The target was TusA, a small sulfurtransferase from Pseudomonadota. Its site was a mostly helical surface, and the binder was an antibody Fv.

Target sequence: MSTTTPGDGADFWDAGGMGCGELILKLRKHLKRMPGQVMRVVAHDAGAIHDIPAFCRMTRNELERYEPETHTFWIRSRLDW

Starting design: VH: QVQLQESGPGLVAPSQSLSITCTVSGFSLSSAIINWVRQPPGKGLEWLGMIFFDDETFYNSALKSRLSISKDNSKSQVFLKMNSLHTDDTARYYCARNLFGRMAYWGQGTTLTVSS VL: DIVLTQSPASLSASVGETVTITCRASGNIYRDLAWYQQKQGKSPQLLVYYASSLVDGVPSRFSGSGSGTQYSLKINSLQPDDFGSYYCQHNDRGTVTFGGGTKLEIK

Predicted structure:
């Protein structure tokens, strides 16, 4: 299902139960296309709780918000890809 | 089965350049992050840099001007190049596969001695 | 940049004892900390990631803990195979940092 996009490359992505290896690979691809913008990601994999924040710190992207009840992460893409 | 193996020249003179190759098997470099780490004799671990699956590189800021990391996905090889060697660069050099904040798989390392 | 300070630098203990090694960060590292064991002449091996998650196959007598700036690795009931060096590690903003290491020797 396509995501709602405000016209600047902002995106919503429901990764479902996708495993952390594939999840992070695709997350990075998405973020590279939307510098400075926020991506909203739903991720149910049990490892996402620590792998997404670690990935953000490792790659200089910012985890702005995490909502546990909906398994949702808001990630601001860095400007300098 | 995941494996990494380093190979290098062993002995190099000061002011020369180093080239070390990390050959990997059991996984694809197009989906992996590879780090380079060194350890001088009797000392701790020092991170040198890393290369992401999409070729973006990050370097230890103190060494950045002398380092270059590249890879060839089709050959399953990652390359570390270091210029202007000093005797202080004598160390065991490791490559390691990073799994998002942790280095889960390490090579055996290769020893570099920088001596005239 | 974040600095990791391990203590003690060296430690002697007997088989069967319980030991604790600490790693202090110069700023909050949000539990993004890994622990490695390195035996003499061998490559490092990952033991713990995300401060407290044990790698599959690592004996349960190893445990990691901590938050904020202070973290620990505890080894219960030391075995002969546990002697060697231990390193903590953090990633931040494209930089990987190791602690200075702790050498665990048999008494």
């Amino acid at each position: 299902m396509s995501t709602t996009t405000p016209g600047d490359g902002a995106d919503f992505w429901d990764a479902g139960g996708m495993g952390c290896g594939e999840l992070i690979l695709k997350l990075r691809k998405h973020l590279k296309r939307m510098p400075g913008q926020v991506m909203r990601v739903v991720a149910h994999d049990a490892g996402a709780i620590h792998d997404i924040p670690a990935f953000c710190r490792m790659t200089r992207n910012e985890l702005e918000r995490y909502e546990p009840e909906t398994h949702t992460f808001w990630i601001r893409s860095r400007l300098d890809w | 089965q995941v494996q990494l193996q380093e190979s290098g020249p062993g002995l190099v003179a000061p002011s020369q350049s180093l080239s070390i190759t990390c050959t990997v098997s059991g996984f694809s470099l197009s989906s992996a992050i590879i780090n380079w780490v060194r350890q001088p004799p009797g000392k701790g671990l020092e991170w040198l840099g890393m290369i992401f699956f999409d070729d973006e590189t990050f370097y230890n800021s103190a060494l950045k001007s002398r380092l270059s990391i590249s890879k060839d996905n089709s050959k399953s090889q990652v390359f570390l190049k270091m210029n202007s060697l000093h005797t202080d660069d004598t160390a065991r050099y490791y490559c390691a596969r990073n799994l998002f904040g942790r280095m889960a798989y390490w090579g055996q390392g290769t020893t570099l001695t920088v001596s005239s | 940049d974040i600095v990791l300070t391990q203590s003690p630098a060296s430690l002697s203990a007997s088989v069967g004892e319980t030991v604790t090694i600490t790693c202090r960060a110069s700023g909050n590292i949000y539990r993004d900390l890994a622990w490695y064991q390195q035996k003499q002449g061998k490559s490092p091996q990952l033991l713990v990631y995300y401060a407290s998650s044990l790698v599959d196959g690592v004996p349960s007598r190893f445990s990691g803990s901590g938050s904020g700036t202070q973290y620990s690795l505890k080894i219960n009931s030391l075995q002969p195979d546990d002697f060697g060096s231990y390193y903590c590690q953090h990633n931040d903003r494209g930089t990987v940092t190791f602690g200075g290491g702790t050498k665990l020797e048999i008494k």

Residues are numbered sequentially along each chain, not by an antibody scheme. All structures were predicted and all binding outcomes inferred from them; nothing was measured.

The site combined hydrophobic residues (Ile24, Leu25, Ala54, Phe55, Met58), basic ones (Arg28, Lys29, Lys32, Arg57, Arg60) and the acidic Asp51. Initially, heavy-chain CDR2 lay against target Leu25, Arg28 and Met58, heavy-chain CDR3 reached target Ile24 and Asp51, and the light chain met target His50 and the stretch from Arg57 to Arg60. Each trial was compared with the reference, the best design up to that point.

Trial 1 changed heavy-chain Phe52 to Trp and Phe53 to Asp. The pair ranked higher and became the reference. The pose shifted, and Trp52 kept target Arg28 while exchanging Met58 and Thr59 for Leu25. Phe53 had rested against target Leu25 and Arg28; Asp53 still touched Leu25 and formed salt bridges with Arg28 and Lys29. An acid plausibly suited this basic patch, although the trial could not separate the two mutations.

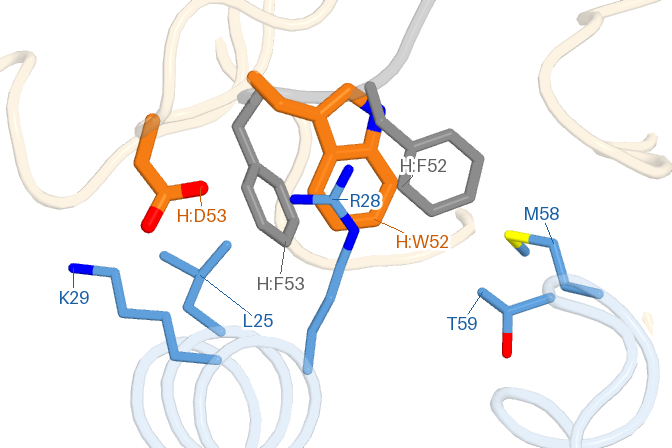
Heavy-chain Phe52 to Trp and Phe53 to Asp, with old side chains in gray, new ones in orange, and target Leu25, Arg28, Lys29, Met58 and Thr59 in blue. The close-ups each come from a single predicted structure, whose polar contacts are dashed; some don't hold up in repeat predictions, and the text doesn't count them.

In trial 2, heavy-chain Gly101 to Leu was computed to be favorable and was kept. Glycine had grazed target Met58, and leucine lightly touched both Ala54 and Met58. Heavy-chain Trp52 regained target Met58, and heavy-chain Arg102 paired with target Asp51. With so little direct contact, the leucine may have helped by restraining a flexible loop.

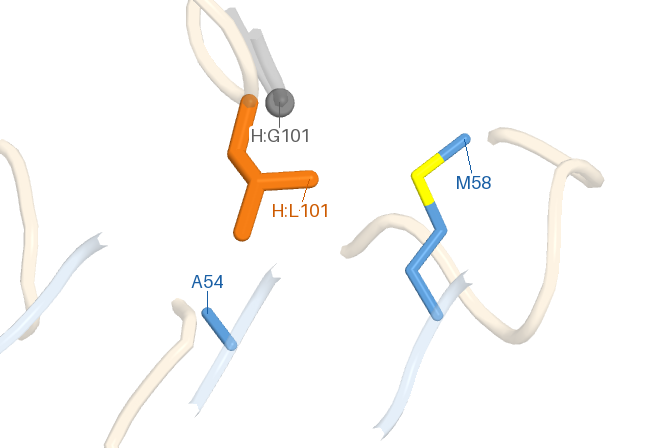
Heavy-chain Gly101 to Leu, with target Ala54 and Met58.

Trial 3 changed light-chain Tyr50 to Phe and ranked about the same, so tyrosine stayed. Either ring lay against target His50, suggesting that the hydroxyl contributed little in this design.

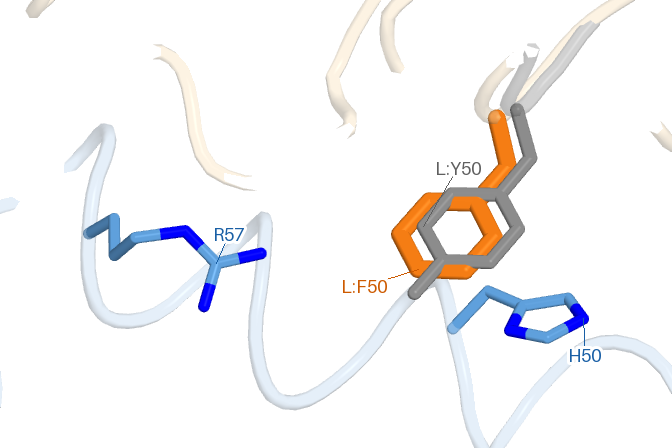
Light-chain Tyr50 to Phe, with target His50 and Arg57.

With light-chain Tyr30 to Gln in trial 4, predicted affinity was lower. Both residues contacted target Arg57, but light-chain Asn91 lost target Met58. An aromatic ring offers arginine a broad face, which the flexible glutamine probably could not replace.

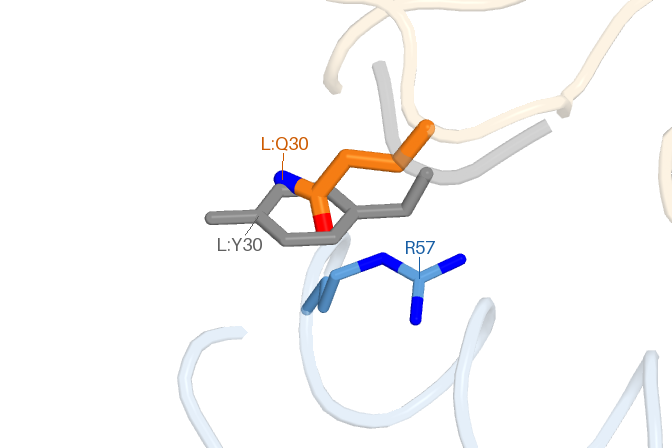
Light-chain Tyr30 to Gln, with target Arg57.

Trial 5, light-chain Tyr50 to Met, left predicted affinity essentially unchanged and was not adopted. Methionine preserved the contact with target His50, which apparently did not require a ring.

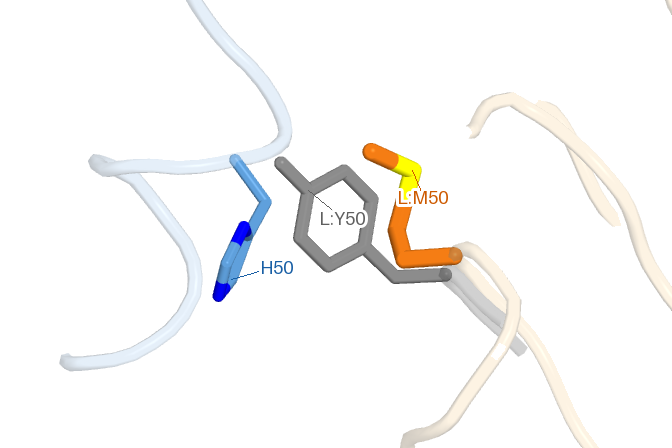
Light-chain Tyr50 to Met, with target His50.

Trial 6 changed light-chain Asn91 to Asp, which ranked higher and entered the reference. These similarly shaped residues both touched target Met58, a contact that did not explain a preference for charge. The benefit may have been indirect: heavy-chain Trp52 reached target Ile24, while light-chain Tyr50 met target Gly47 and hydrogen-bonded to target Asp51.

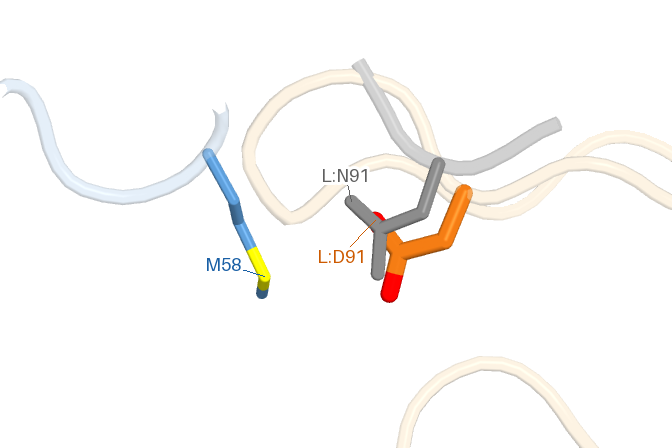
Light-chain Asn91 to Asp, with target Met58.

In trial 7, heavy-chain Phe100 to Arg was computed to be unfavorable. The ring had nestled among target Ile24, Asp51, Ala54, Phe55 and Met58. Arginine touched target Cys20 and formed a salt bridge with Asp51, but abandoned the rest. Among other shifts, heavy-chain Glu56 lost its bridge to target Lys32. The new charge pair probably could not repay the lost hydrophobic packing.

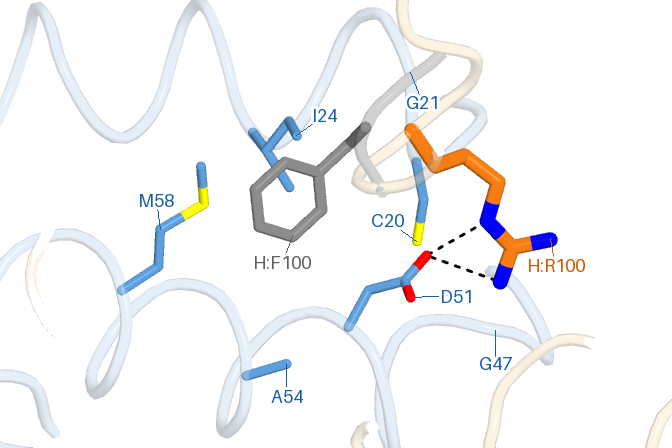
Heavy-chain Phe100 to Arg, with target residues including Cys20, Ile24, Asp51, Ala54 and Met58.

Trial 8 changed heavy-chain Phe100 to Trp and ranked lower. Tryptophan kept the same neighbors and added a hydrogen bond to the backbone of target Asp51. However, heavy-chain Arg102 lost its salt bridge to that residue, heavy-chain Trp52 left target Ile24, and light-chain Tyr50 left target Gly47. The larger ring may have fitted only by disturbing its surroundings.

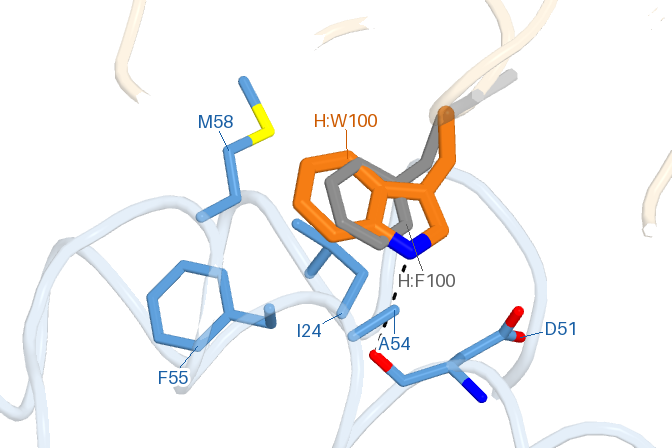
Heavy-chain Phe100 to Trp, with target Ile24, Asp51, Ala54, Phe55 and Met58.

With heavy-chain Leu99 to Asp in trial 9, predicted affinity was higher, and the mutation was carried forward. Leucine had only brushed target Cys20 and Gly21, and aspartate made no lasting contact. Among the adjustments nearby, heavy-chain Leu101 settled against target Ala54 and Met58, while heavy-chain Phe100 exchanged target Met58 for Cys20. Replacing a little-used hydrophobic group with a polar one may have helped the loop seat its other side chains.

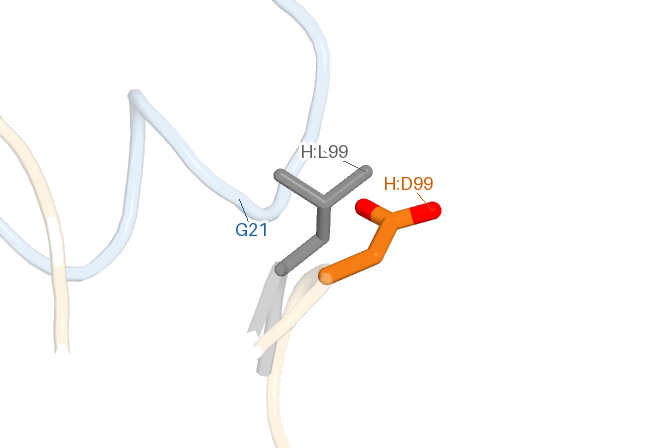
Heavy-chain Leu99 to Asp, with target Gly21.

Trial 10 tested heavy-chain Phe100 to Arg in this new reference, and it again ranked lower. Arginine retained target Cys20 and bridged to Asp51, but gave up Ile24, Ala54 and Phe55. Contacts gained elsewhere did not compensate, strengthening the inference that this position needed a well-fitted hydrophobic side chain.

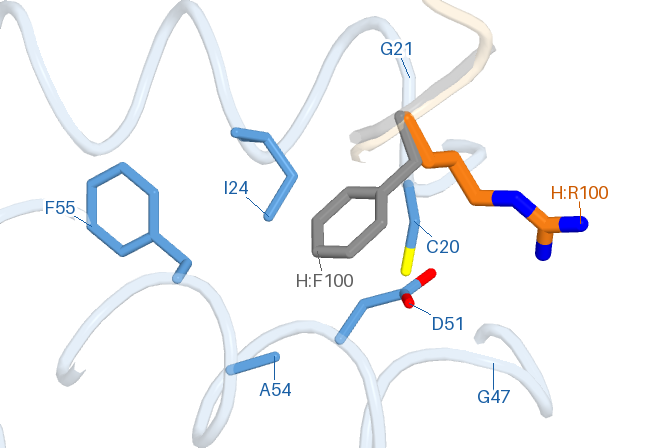
Heavy-chain Phe100 to Arg, with target residues including Cys20, Ile24, Asp51, Ala54 and Phe55.

In trial 11, light-chain Asp32 to Gly was computed to be strongly unfavorable. Aspartate had touched target Ala54 and formed a salt bridge with Arg57, and glycine did neither. Light-chain Arg93 also lost target Arg60. The missing charge pair was the likeliest cause, perhaps compounded by a more mobile backbone.

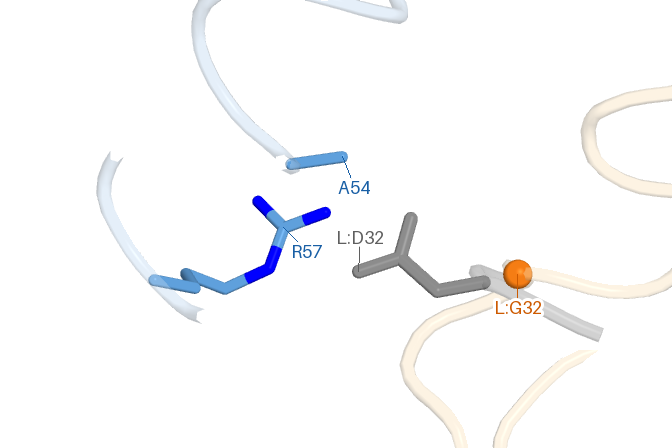
Light-chain Asp32 to Gly, with target Ala54 and Arg57.

Trial 12, heavy-chain Ser30 to Thr, ranked about level with the reference, which stood. Serine had no consistent target contact, and threonine merely skimmed target Lys29, although heavy-chain Leu101 lost target Ala54. This conservative mutation probably lay too far toward the rim to matter.

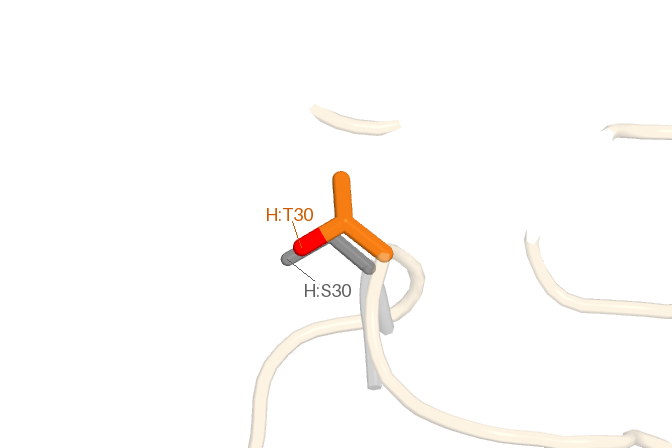
Heavy-chain Ser30 to Thr, with no target residue near enough to be drawn.

With heavy-chain Asp53 to Ile in trial 13, predicted affinity was much lower. Isoleucine maintained contact with target Leu25 but could not keep the salt bridge to Lys29, and heavy-chain Glu56 also lost its bridge to target Lys32. Hydrophobic contact here seemed a poor substitute for complementary charge.

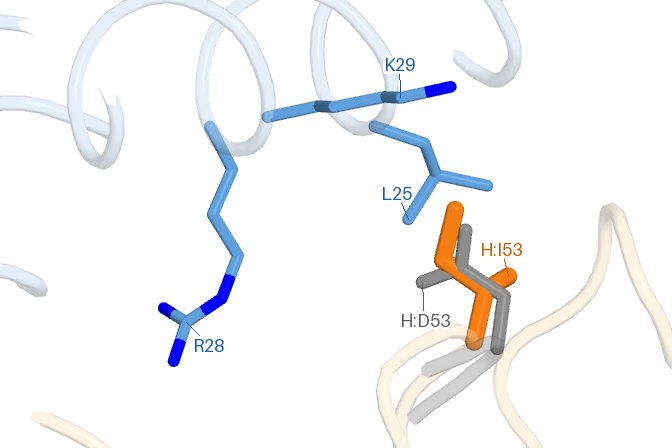
Heavy-chain Asp53 to Ile, with target Leu25, Arg28 and Lys29.

Trial 14 changed light-chain Arg93 to Tyr and ranked far lower. Arginine had lain against target Arg60 despite their like charges. Tyrosine instead hydrogen-bonded to target Arg28 and contacted Met58 and Thr59, a seemingly attractive exchange that did not explain the result. The cost may have arisen elsewhere, as heavy-chain Trp52, Phe100 and Leu101 lost target Met58, Cys20 and Ala54, respectively.

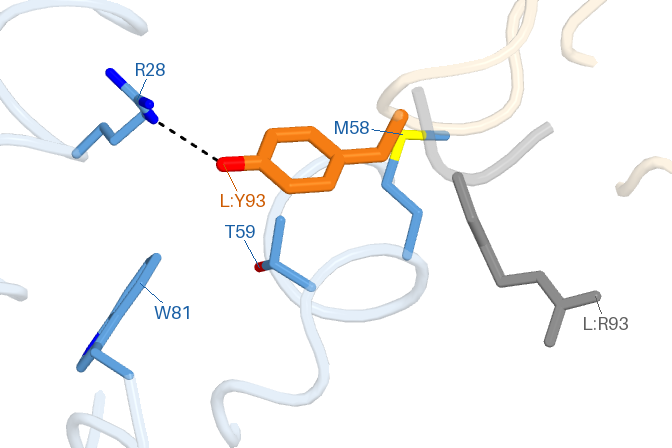
Light-chain Arg93 to Tyr, with the old binder superimposed on the new pose beside target Arg28, Met58, Thr59 and Trp81.

In trial 15, heavy-chain Phe58 to Trp was computed to be favorable and was retained. Phenylalanine had made no persistent contact, whereas the larger indole reached target Met58 and Thr59. Light-chain Arg93 and Gly94 recovered backbone hydrogen bonds to target Arg57 and Met58, and heavy-chain Asp54 met target Lys29. These gains apparently outweighed reduced packing around target Ala54 and the withdrawal of heavy-chain Trp52 from target Met58.

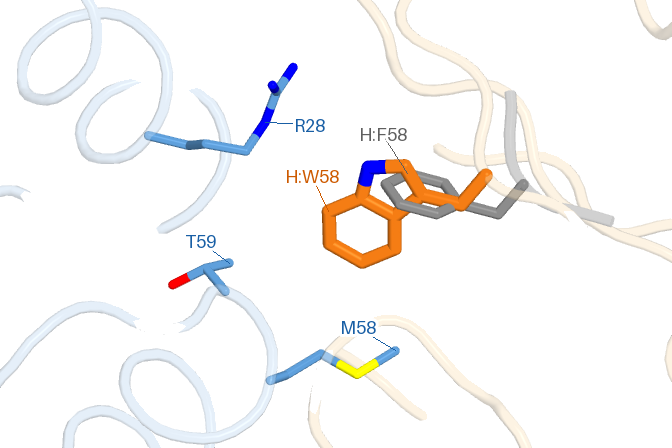
Heavy-chain Phe58 to Trp, with target Arg28, Met58 and Thr59.

Trial 16 combined heavy-chain Trp52 to Asp with light-chain Tyr50 to Leu, and predicted affinity was far lower. The tryptophan had covered target Leu25 and Arg28, and the tyrosine had both packed against and hydrogen-bonded to target His50. The variant could not be placed reliably, so its contacts were unknown. Earlier tolerance at light-chain position 50 cast suspicion on the loss of tryptophan, but neither mutation was tested alone.

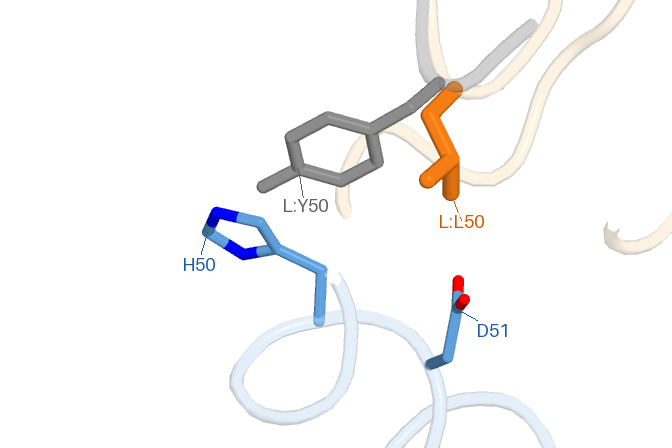
Light-chain Tyr50 to Leu, with the variant superimposed on the earlier design's pose beside target His50 and Asp51.

Trial 17, heavy-chain Asp53 to Ser, ranked much lower. Serine scarcely reached target Leu25 and lacked the aspartate's salt bridges to Arg28 and Lys29. Since a small polar residue and the hydrophobic isoleucine both fared badly, negative charge was probably the important property.

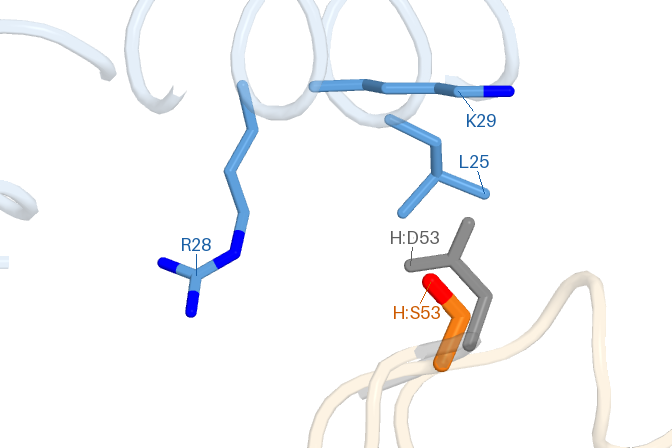
Heavy-chain Asp53 to Ser, with target Leu25, Arg28 and Lys29.

In trial 18, light-chain Thr95 to Arg was computed to be unfavorable. Threonine had made glancing contact with target Met58, and arginine found no stable partner. Although some contacts appeared elsewhere, heavy-chain Asp54, Trp58 and Phe100 lost target Lys29, Thr59 and Cys20, respectively. The long, charged side chain may have unsettled the interface indirectly.

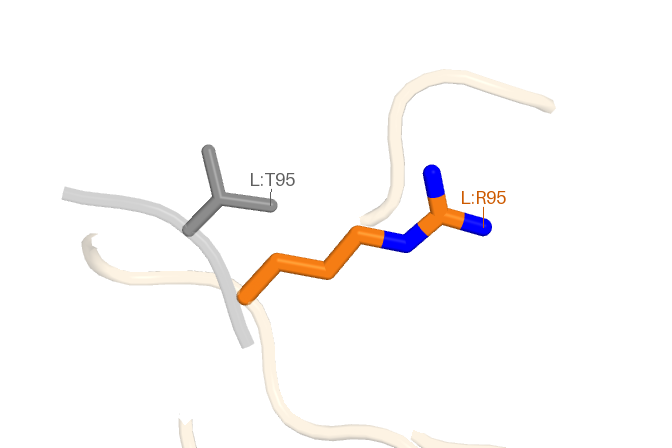
Light-chain Thr95 to Arg, with no target residue near enough to be drawn.

The best design was that of trial 15, which ranked far higher than the start and had a confidently predicted interface. It carried heavy-chain Phe52 to Trp, Phe53 to Asp, Phe58 to Trp, Leu99 to Asp and Gly101 to Leu, together with light-chain Asn91 to Asp.

Final design: VH: QVQLQESGPGLVAPSQSLSITCTVSGFSLSSAIINWVRQPPGKGLEWLGMIWDDDETWYNSALKSRLSISKDNSKSQVFLKMNSLHTDDTARYYCARNDFLRMAYWGQGTTLTVSS VL: DIVLTQSPASLSASVGETVTITCRASGNIYRDLAWYQQKQGKSPQLLVYYASSLVDGVPSRFSGSGSGTQYSLKINSLQPDDFGSYYCQHDDRGTVTFGGGTKLEIK

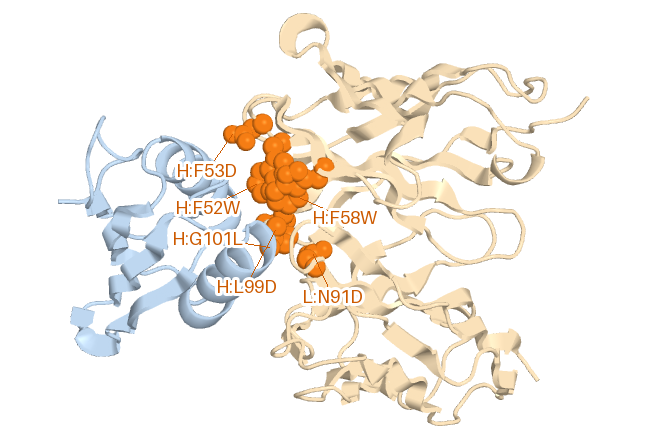
The whole final complex, with the target in pale blue, the binder in pale orange and side chains that differ from the start as orange spheres.

Against this target, the predictions favored acids facing the basic residues and fitted hydrophobic groups between them. The clearest charge requirements were heavy-chain Asp53, opposite target Arg28 and Lys29, and light-chain Asp32, opposite target Arg57. Heavy-chain Asp54 and Glu56 also bridged to target Arg28 and Lys32, and heavy-chain Arg102 to target Asp51, although these were never varied.

For packing, the predictions favored heavy-chain Phe100 against target Ile24, Ala54 and Phe55, heavy-chain Leu101 and Trp58 around target Met58, and light-chain Tyr30 against target Arg57. Heavy-chain Trp52 covered target Leu25 and Arg28, but its contribution was never isolated. Aspartate was preferred at heavy-chain position 99 and light-chain position 91, probably for indirect reasons, while light-chain position 50 tolerated Phe or Met.

The computed results argued against removing the acids at heavy-chain position 53 or light-chain position 32, placing Arg or Trp at heavy-chain position 100, and changing light-chain Tyr30 to Gln, Arg93 to Tyr or Thr95 to Arg. A new hydrogen bond or salt bridge was not enough to raise predicted affinity when the surrounding fit suffered.